The binder covers a broad face of β-strands on its target, a YwqK family antitoxin from a toxin-antitoxin system of Candidatus Thioglobus sp. Leucine, valine, phenylalanine and glycine form nonpolar patches on this surface, among many lysines and arginines. The binder, an 87-residue minibinder, meets it mainly through its first two helices.

Target sequence: MKKSIRKSIFFGLIILGVSFQTLADSAKTYFPTGEVEQVRERIDGKLSKRINYDKTGRITKILEYANDKQEKLTVYYDSGSIKGVGEVTNGKVSKSTFYYENGKIKRIVEAVNGKKLKATNYHKNGEIKSIKNY

Starting binder sequence: MEEEIKELLEELIDMMDLLGVTPEGEYDKNSEDFGFLQFFAKQFLEEIVEFAENEEIKEIAKEAMENAEDYNQALVDVYQALKEKLQ

In silico complex, binder last:
């Protein structure tokens, strides 16, 4: 019944020429001193992103979700450049990327089914330092 | 063994930085991300156990996973044990 009702509503709106719209909203929390601490974004009622800030207003962490499951983590240096990105697929880490503060990639670790497959390390100038296949 | 340890220490620092864990063992156990971050720590430790060239390094990782309160502490324990071996 509930699934049919939602599908019928969507098909009926298509027949009447009404497009579907996603419902996006955000909610904030604050440090005791008043600065924004976290922003949570939802799309169609489901958490899609959480952004953490420091007291100076710089982003420190972003967590991304799909189907209410955490999928991607981005962490930042105090300078605002990306420090690292961790990605999860099917509950297992699928990729980790680490950066120098100058913004260039330091290391990429790739995994399939939770098993490390390849690691590529770079020098600060962007040249490949090493590659390890597992 | 010394070169492998040096590489692992750099990788451990990068992983701990990603997870918000200090080499001194400070991290937020009450973070709502704690369980999600454990995926990265656990998988990293399991890869040491499976792929480290030196058997003593494998044992250090295995013992840390068995004895630590959580996988963040296990990362710290491995880091400290490996750093001691370079002395």
């Amino acid at each position: 019944m509930k699934k049919s009702i939602r599908k019928s509503i969507f098909f009926g709106l298509i027949i009447l020429g009404v497009s579907f719209q996603t419902l996006a909203d955000s909610a904030k929390t604050y440090f005791p001193t008043g600065e924004v601490e976290q922003v949570r974004e939802r799309i169609d009622g489901k958490l899609s992103k959480r952004i953490n800030y420091d007291k100076t207003g710089r982003i420190t962490k972003i967590l991304e979700y799909a189907n209410d499951k955490q999928e991607k983590l981005t962490v930042y240096y105090d300078s605002g450049s990306i420090k690292g990105v961790g990605e999860v697929t099917n509950g297992k880490v699928s990729k980790s990327t680490f950066y120098y503060e100058n913004g260039k990639i330091k290391r990429i670790v790739e995994a399939v089914n939770g098993k490390k497959l390849k690691a590529t390390n770079y020098h600060k100038n962007g040249e490949i330092k090493s590659i390890k296949n597992y | 063994m010394e070169e492998e340890i040096k590489e692992l220490l750099e990788e451990l620092i990068d992983m701990m930085d990603l997870l918000g864990v200090t080499p001194e063992g400070e991290y937020d156990k009450n973070s709502e991300d704690f369980g999600f971050l454990q995926f990265f720590a656990k998988q990293f430790l399991e890869e040491i156990v499976e792929f480290a060239e030196n058997e003593e390094i494998k044992e250090i990782a295995k013992e840390a996973m068995e004895n630590a309160e959580d996988y963040n502490q296990a990362l710290v324990d491995v880091y400290q044990a490996l750093k001691e071996k370079l002395q």

Each mutant is made from, and ranked against, the best design so far, called the reference, which at first is the starting binder. All changes are to the binder. The structures and the effects assessed at their interfaces are computational predictions, not measurements.

## Mutant 1: position 50

Phenylalanine goes in place of Glu50, a helix 2 residue that forms a salt bridge with the target's Lys115. Predicted binding is essentially unchanged, and the starting binder remains the reference. The ring rests against the target's Tyr134, so a nonpolar contact may be compensating for the lost charge pair.

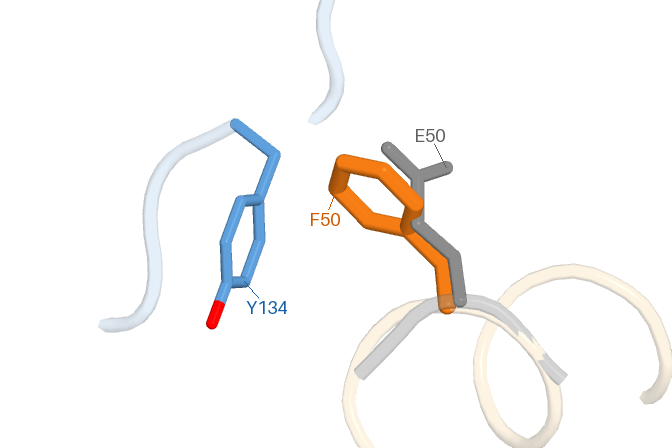
Phenylalanine (orange) in place of Glu50 (gray) beside the target's Tyr134 (blue), with the old binder laid onto the new pose. The close-ups each come from a single predicted structure, whose polar contacts are dashed; the text follows the consensus of the predictions, so the two can differ.

## Mutant 2: position 33

This mutant has alanine in place of Asp33, whose carboxylate reaches from helix 2 to the target's Arg50 and Lys61. It ranks higher and becomes the reference. Ala33 lies against the target's Leu63, while the binder's Asp17 gains a salt bridge to target Lys83. Salt bridges must repay the cost of shedding water, and those of Asp33 may bring little net benefit in this setting.

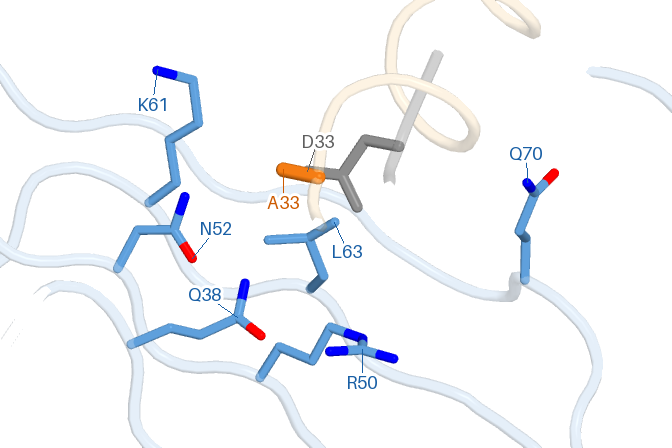
Alanine in place of Asp33, with target residues including Arg50, Lys61 and Leu63.

## Mutant 3: position 47

Farther along helix 2, asparagine stands in place of Glu47, which leans on the target's Lys116. The change is computed to be favorable and is carried forward. Asn47 keeps that contact and hydrogen-bonds to the target backbone at Gly114 and Lys116. A short amide, able both to donate and to accept hydrogen bonds, probably matches this backbone better than a carboxylate does.

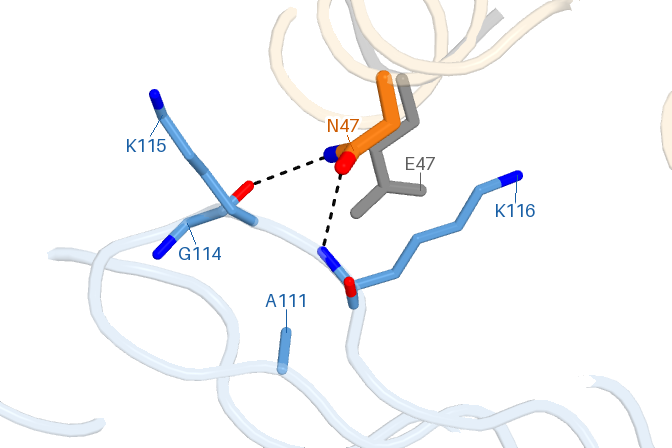
Asparagine in place of Glu47, near the target's Gly114, Lys115 and Lys116.

## Mutant 4: position 44

Glutamate is put in place of Phe44, a helix 2 residue with no consistent target contact. The mutant ranks about level with the reference and is not kept. Glu44 forms a salt bridge with the target's Lys116, but this added charge pair apparently brings no net advantage.

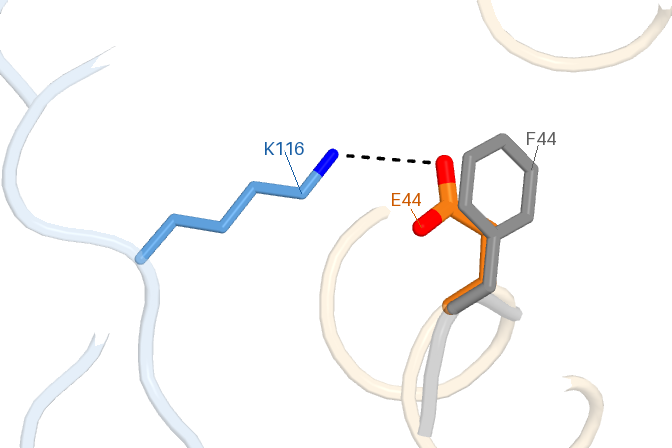
Glutamate in place of Phe44, with the target's Lys116.

## Mutant 5: position 14

Helix 1 receives tryptophan in place of Asp14, which lies against the target's Phe98 and forms salt bridges with its Lys106 and Arg107. The result is a large predicted loss, so aspartate stays. Trp14 still touches Phe98 and Lys106, but the bridges disappear and the binder shifts on the target. Both the missing charge and the bulk of the indole are plausible causes.

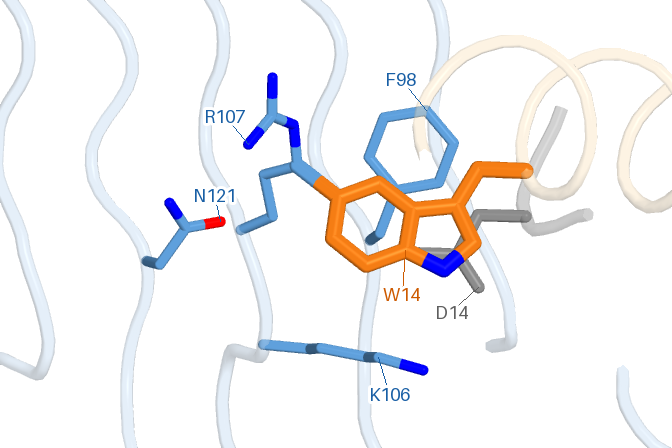
Tryptophan in place of Asp14, near the target's Phe98, Lys106 and Arg107.

## Mutant 6: positions 33, 39 and 43

Three changes come together in helix 2: aspartate in place of Ala33, isoleucine in place of Phe39, and tyrosine in place of Gln43. On the target, Ala33 touches Leu63, Phe39 covers Val88 and Gly91 through Val93, and Gln43 meets Gly114 and hydrogen-bonds to the Val93 backbone. Predicted binding is improved, and all three enter the reference.

Tyr43 spreads across the target's Val93, Ala111, Gly114 and Lys116, whereas Ile39 only grazes the surface. Asp33 recovers its salt bridges and hydrogen-bonds to target Gln70. The broad packing of tyrosine is an attractive explanation, but no change is isolated, and aspartate is not shown to be better than alanine here.

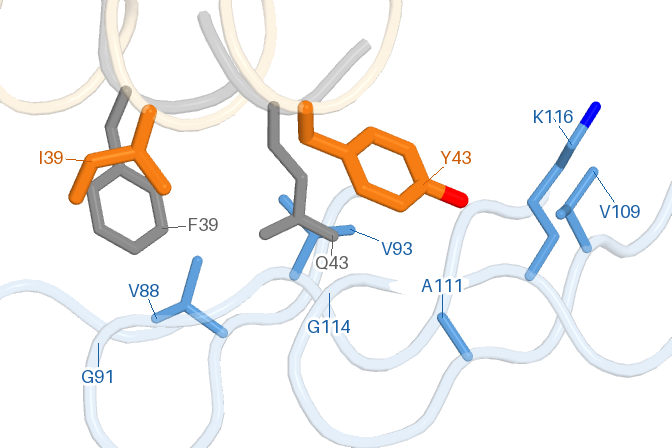
Tyrosine in place of Gln43 and isoleucine in place of Phe39, among target residues including Val88, Val93, Ala111 and Lys116.

## Mutant 7: position 32

Glutamine appears in place of Glu32, a loop residue that pairs with the target's Arg40 and Arg50. There is no clear predicted gain or loss, and the reference stands. Gln32 exchanges the salt bridges for a hydrogen bond to Arg50, suggesting that a neutral polar contact suffices.

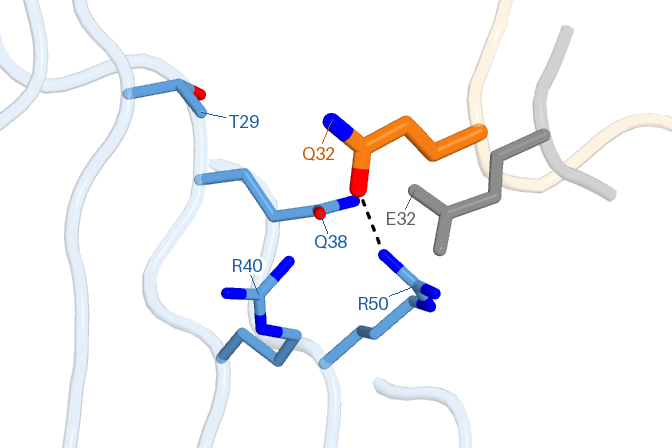
Glutamine in place of Glu32, near the target's Gln38, Arg40 and Arg50.

## Mutant 8: position 32

The same loop now carries aspartate in place of Glu32, shortening the side chain that reaches the target's Arg40 and Arg50. Predicted binding is about the same, so glutamate is retained. Asp32 bridges to the same arginines, while the binder's Asp33 loses its bridge to Arg50. This polar cluster seems able to rearrange at little cost.

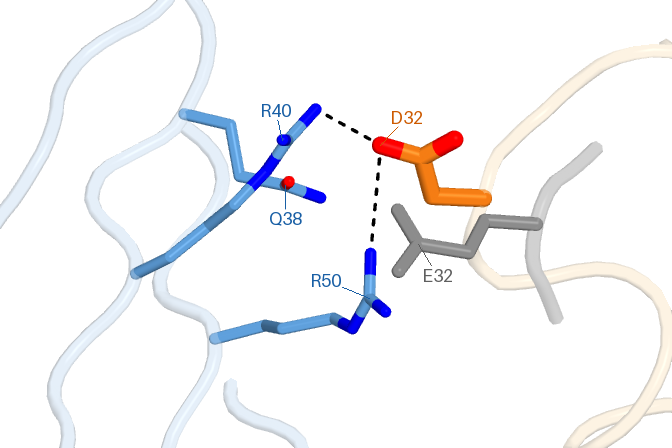
Aspartate in place of Glu32, with the target's Gln38, Arg40 and Arg50.

## Mutant 9: position 47

Tyrosine goes in place of Asn47, the hydrogen-bonding partner of the target backbone at Gly114 and Lys116. The change is predicted to diminish binding and is dropped. Tyr47 contacts the target's Lys116 and Tyr134 without those hydrogen bonds, and the binder's Tyr43 loses touch with target Ala111 and Lys116. The ring probably sacrifices a precise polar fit while disturbing its neighbor.

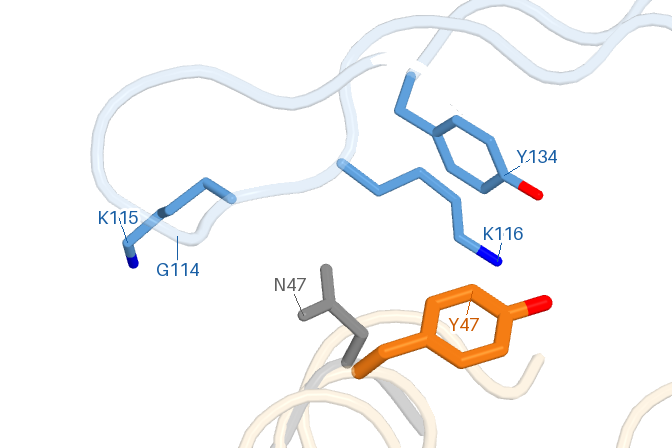
Tyrosine in place of Asn47, near the target's Gly114, Lys116 and Tyr134.

## Mutant 10: positions 17, 36 and 40

This mutant combines asparagine in place of Asp17, serine in place of Phe36, and methionine in place of Phe40. On the target, Asp17 touches Lys83; Phe36 sits against Leu63, Gln70, Glu71 and Val88; and Phe40 covers Gly86, Val88 and Val93. It ranks far lower, leaving the reference as it was.

The binder shifts position. Ser36 hydrogen-bonds to the target's Tyr65, Met40 retains only Gly86, and the Asn17 backbone hydrogen-bonds to Lys83. Lost aromatic packing is the likely cause, although the three effects cannot be separated.

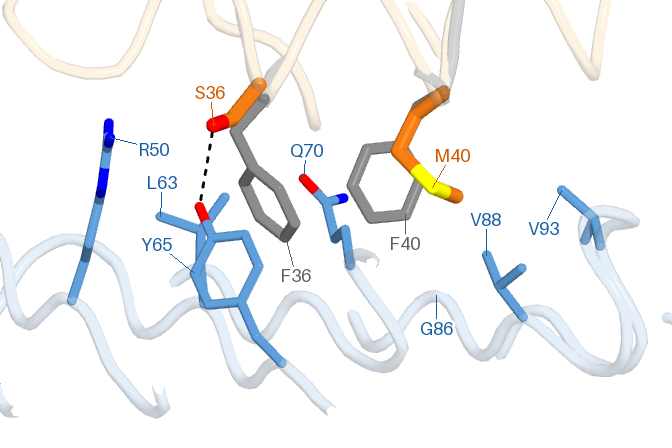
Serine in place of Phe36 and methionine in place of Phe40 near the target's Leu63, Tyr65, Gly86 and Val88, with the old binder laid onto the new pose.

## Mutant 11: positions 40, 50 and 53

Here serine stands in place of Phe40, histidine in place of Glu50, and aspartate in place of Glu53. Phe40 covers the target's Gly86, Val88 and Val93, and the glutamates pair with its Lys115 and Lys132, respectively. Predicted binding is reduced, and none is kept. Ser40 and His50 merely brush Val93 and Lys115, while Asp53 has no lasting contact. Lost packing and lost salt bridges may both contribute.

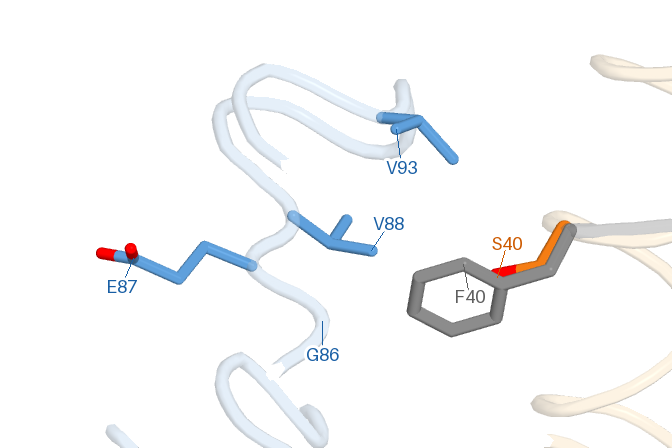
Serine in place of Phe40, near the target's Gly86, Val88 and Val93.

## Mutant 12: position 14

Histidine is put in place of Asp14, the charged partner of the target's Lys106 and Arg107. This is computed to be unfavorable, and the reference holds. His14 touches target Phe98 and hydrogen-bonds to Lys106 but forms no salt bridge. Taken with the tryptophan mutant, this suggests that the site prefers a compact, negatively charged side chain.

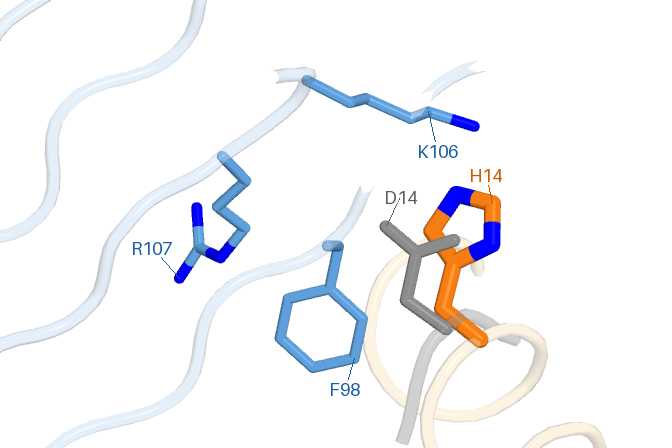
Histidine in place of Asp14, with the target's Phe98, Lys106 and Arg107.

## Mutant 13: positions 10, 18 and 39

The changes are leucine in place of Glu10, methionine in place of Leu18, and glutamine in place of Ile39. On the target, Glu10 pairs with Lys106, Leu18 nestles among Leu73, Val75, Gly84, Val85 and Phe98, and Ile39 skims Val88, Gly91 and Val93. Together they leave predicted binding much as it was and are not adopted.

Met18 preserves most of the leucine's contacts, Gln39 hydrogen-bonds to target Gln70, and Leu10 scarcely reaches target Arg107. Each change may be tolerated, or their effects may cancel.

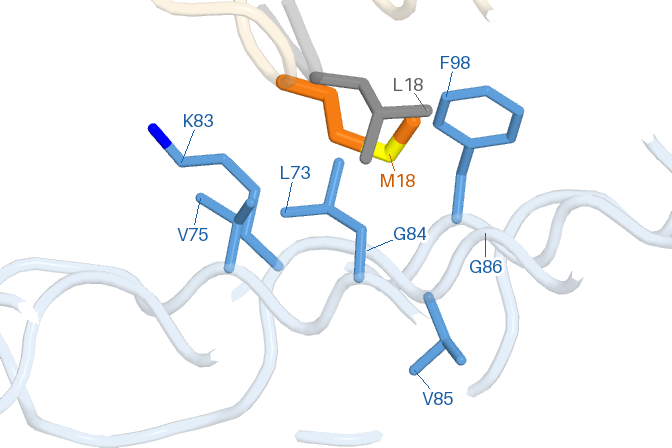
Methionine in place of Leu18, among target residues including Leu73, Val75, Gly84 and Phe98.

## Mutant 14: position 51

Near the end of helix 2, tyrosine goes in place of Phe51, which rests on the target's Lys116 and Tyr134. The mutant ranks alongside the reference without replacing it. Tyr51 keeps the same partners, so its hydroxyl appears to add little.

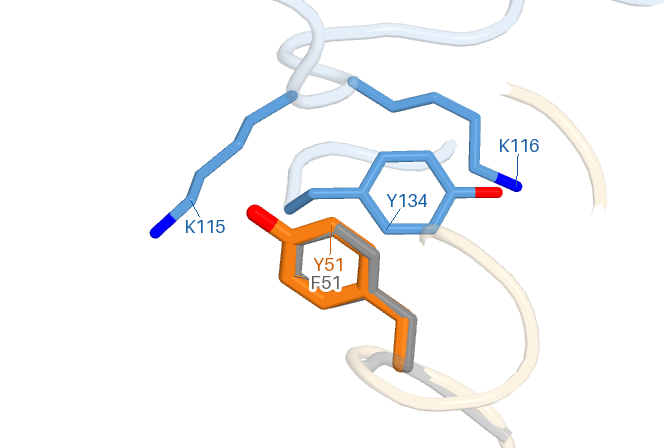
Tyrosine in place of Phe51, with the target's Lys115, Lys116 and Tyr134.

## Mutant 15: position 40

Isoleucine in place of Phe40 changes the side chain lying over the target's Gly86, Val88 and Val93. The effect is computed to be roughly neutral, and phenylalanine stays. Ile40 contacts only Val93, which suggests that a sizable hydrophobic residue can serve here without being aromatic.

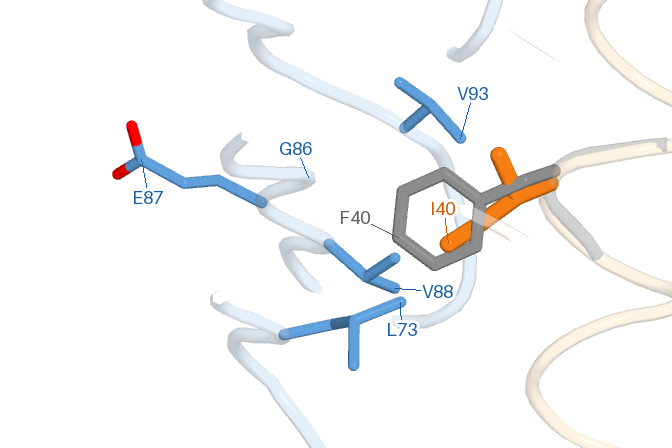
Isoleucine in place of Phe40, near the target's Gly86, Val88 and Val93.

## Mutant 16: position 39

This mutant has leucine in place of Ile39, which lightly touches the target's Val88, Gly91 and Val93. Predicted binding is effectively unchanged, and isoleucine is retained. Leu39 makes only glancing contact with Gly91 and Val93, so the branching of this peripheral side chain probably matters little.

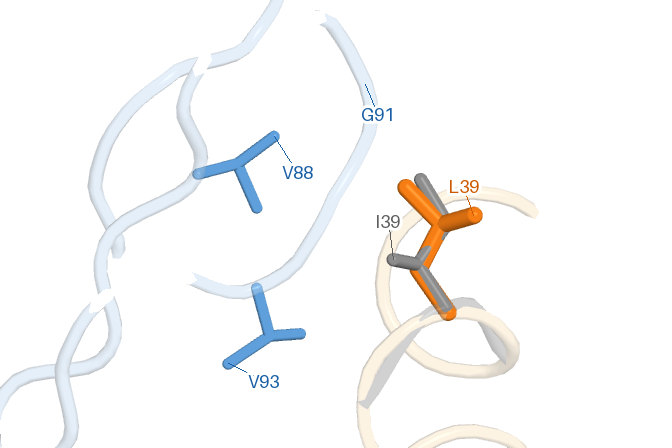
Leucine in place of Ile39, with the target's Val88, Gly91 and Val93.

## Mutant 17: positions 15, 35 and 43

Aspartate in place of Met15 accompanies glutamate in place of Gly35 and glutamine in place of Tyr43. Met15 grazes the target's Ser96 and Phe98, Gly35 has no persistent contact, and Tyr43 spans target Val93, Ala111, Gly114 and Lys116. The combination gives a predicted loss and is set aside.

Asp15 pairs with target Arg107, and Glu35 just reaches target Gln70. Gln43 regains its hydrogen bond to the Val93 backbone but misses Ala111 and Lys116. The result fits a preference for tyrosine, though either new carboxylate could also be costly.

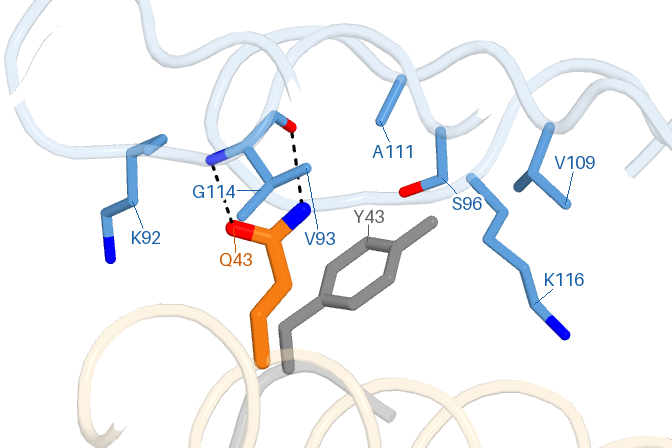
Glutamine in place of Tyr43, near the target's Val93, Ala111, Gly114 and Lys116.

## Mutant 18: position 51

Histidine stands in place of Phe51, the ring against the target's Lys116 and Tyr134. The mutant ranks about the same, and the reference is kept. His51 holds on to Tyr134 alone, the contact shared by every ring tried here, so touching Lys116 from this position seems dispensable.

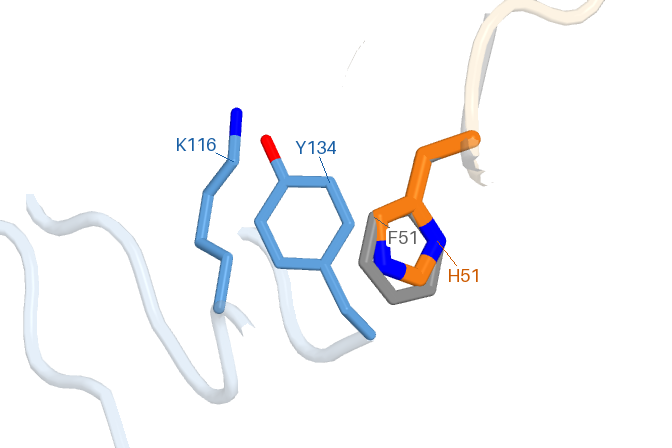
Histidine in place of Phe51, with the target's Lys116 and Tyr134.

## Mutant 19: position 43

Arginine goes in place of Tyr43, which lies across the target's Val93, Ala111, Gly114 and Lys116. Predicted binding is sharply reduced, and tyrosine stays. Arg43 turns instead to target Gly91, hydrogen-bonding to its backbone, and the binder is displaced. A flexible, positively charged side chain probably suits this lysine-bordered nonpolar patch poorly.

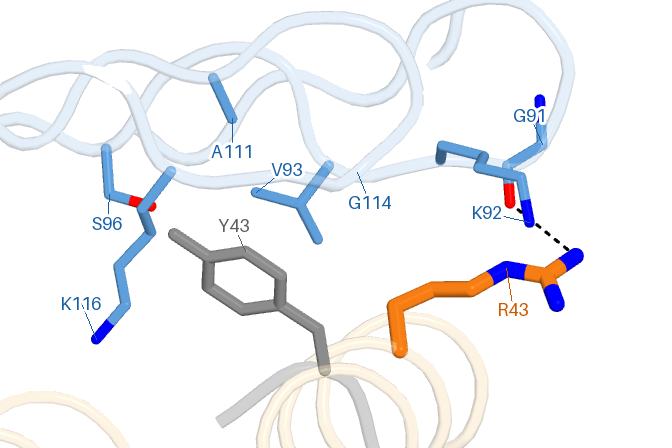
Arginine in place of Tyr43, among target residues including Gly91, Val93, Ala111 and Lys116.

## The best design and what the target favors

Mutant 6 is the overall best and ranks far higher than the starting binder. Since position 33 has returned to aspartate, it differs from the start only by isoleucine in place of Phe39, tyrosine in place of Gln43, and asparagine in place of Glu47. Its interface is predicted with confidence.

Final binder sequence: MEEEIKELLEELIDMMDLLGVTPEGEYDKNSEDFGFLQIFAKYFLENIVEFAENEEIKEIAKEAMENAEDYNQALVDVYQALKEKLQ

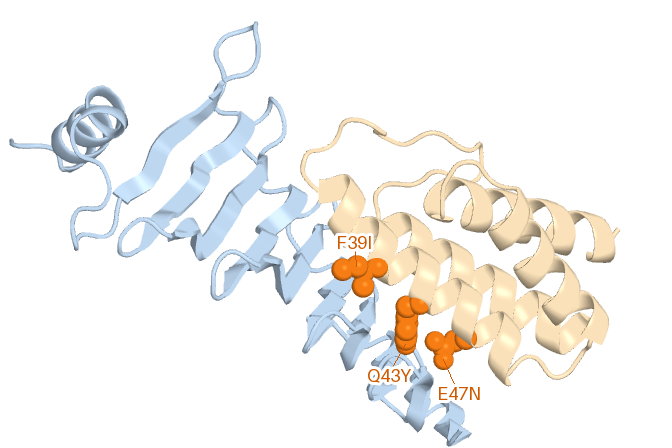
The whole final complex, with the target pale blue, the binder pale orange, and side chains that differ from the start as orange spheres.

The predictions favor a binder that covers the target's nonpolar patches and places a few polar groups precisely. The clearest preferences are aspartate at binder position 14, facing the target's Lys106 and Arg107, and asparagine at 47, bonding to the target backbone at Gly114 and Lys116. Tyrosine is favored at 43, although its advantage over glutamine is seen only alongside other changes. Large hydrophobic residues at 18, 36 and 40 appear to supply the central packing, an inference drawn from contacts and combined mutants, and isoleucine can stand in at 40.

Binder positions 32, 39, 44, 50 and 51 tolerate the alternatives tried, and 33 need not be acidic, so an extra salt bridge to this basic surface does not by itself promise a predicted gain. The predictions disfavor rings in place of Asp14, tyrosine in place of Asn47, arginine at 43, and combinations that reduce Phe36 or Phe40 to a small polar residue.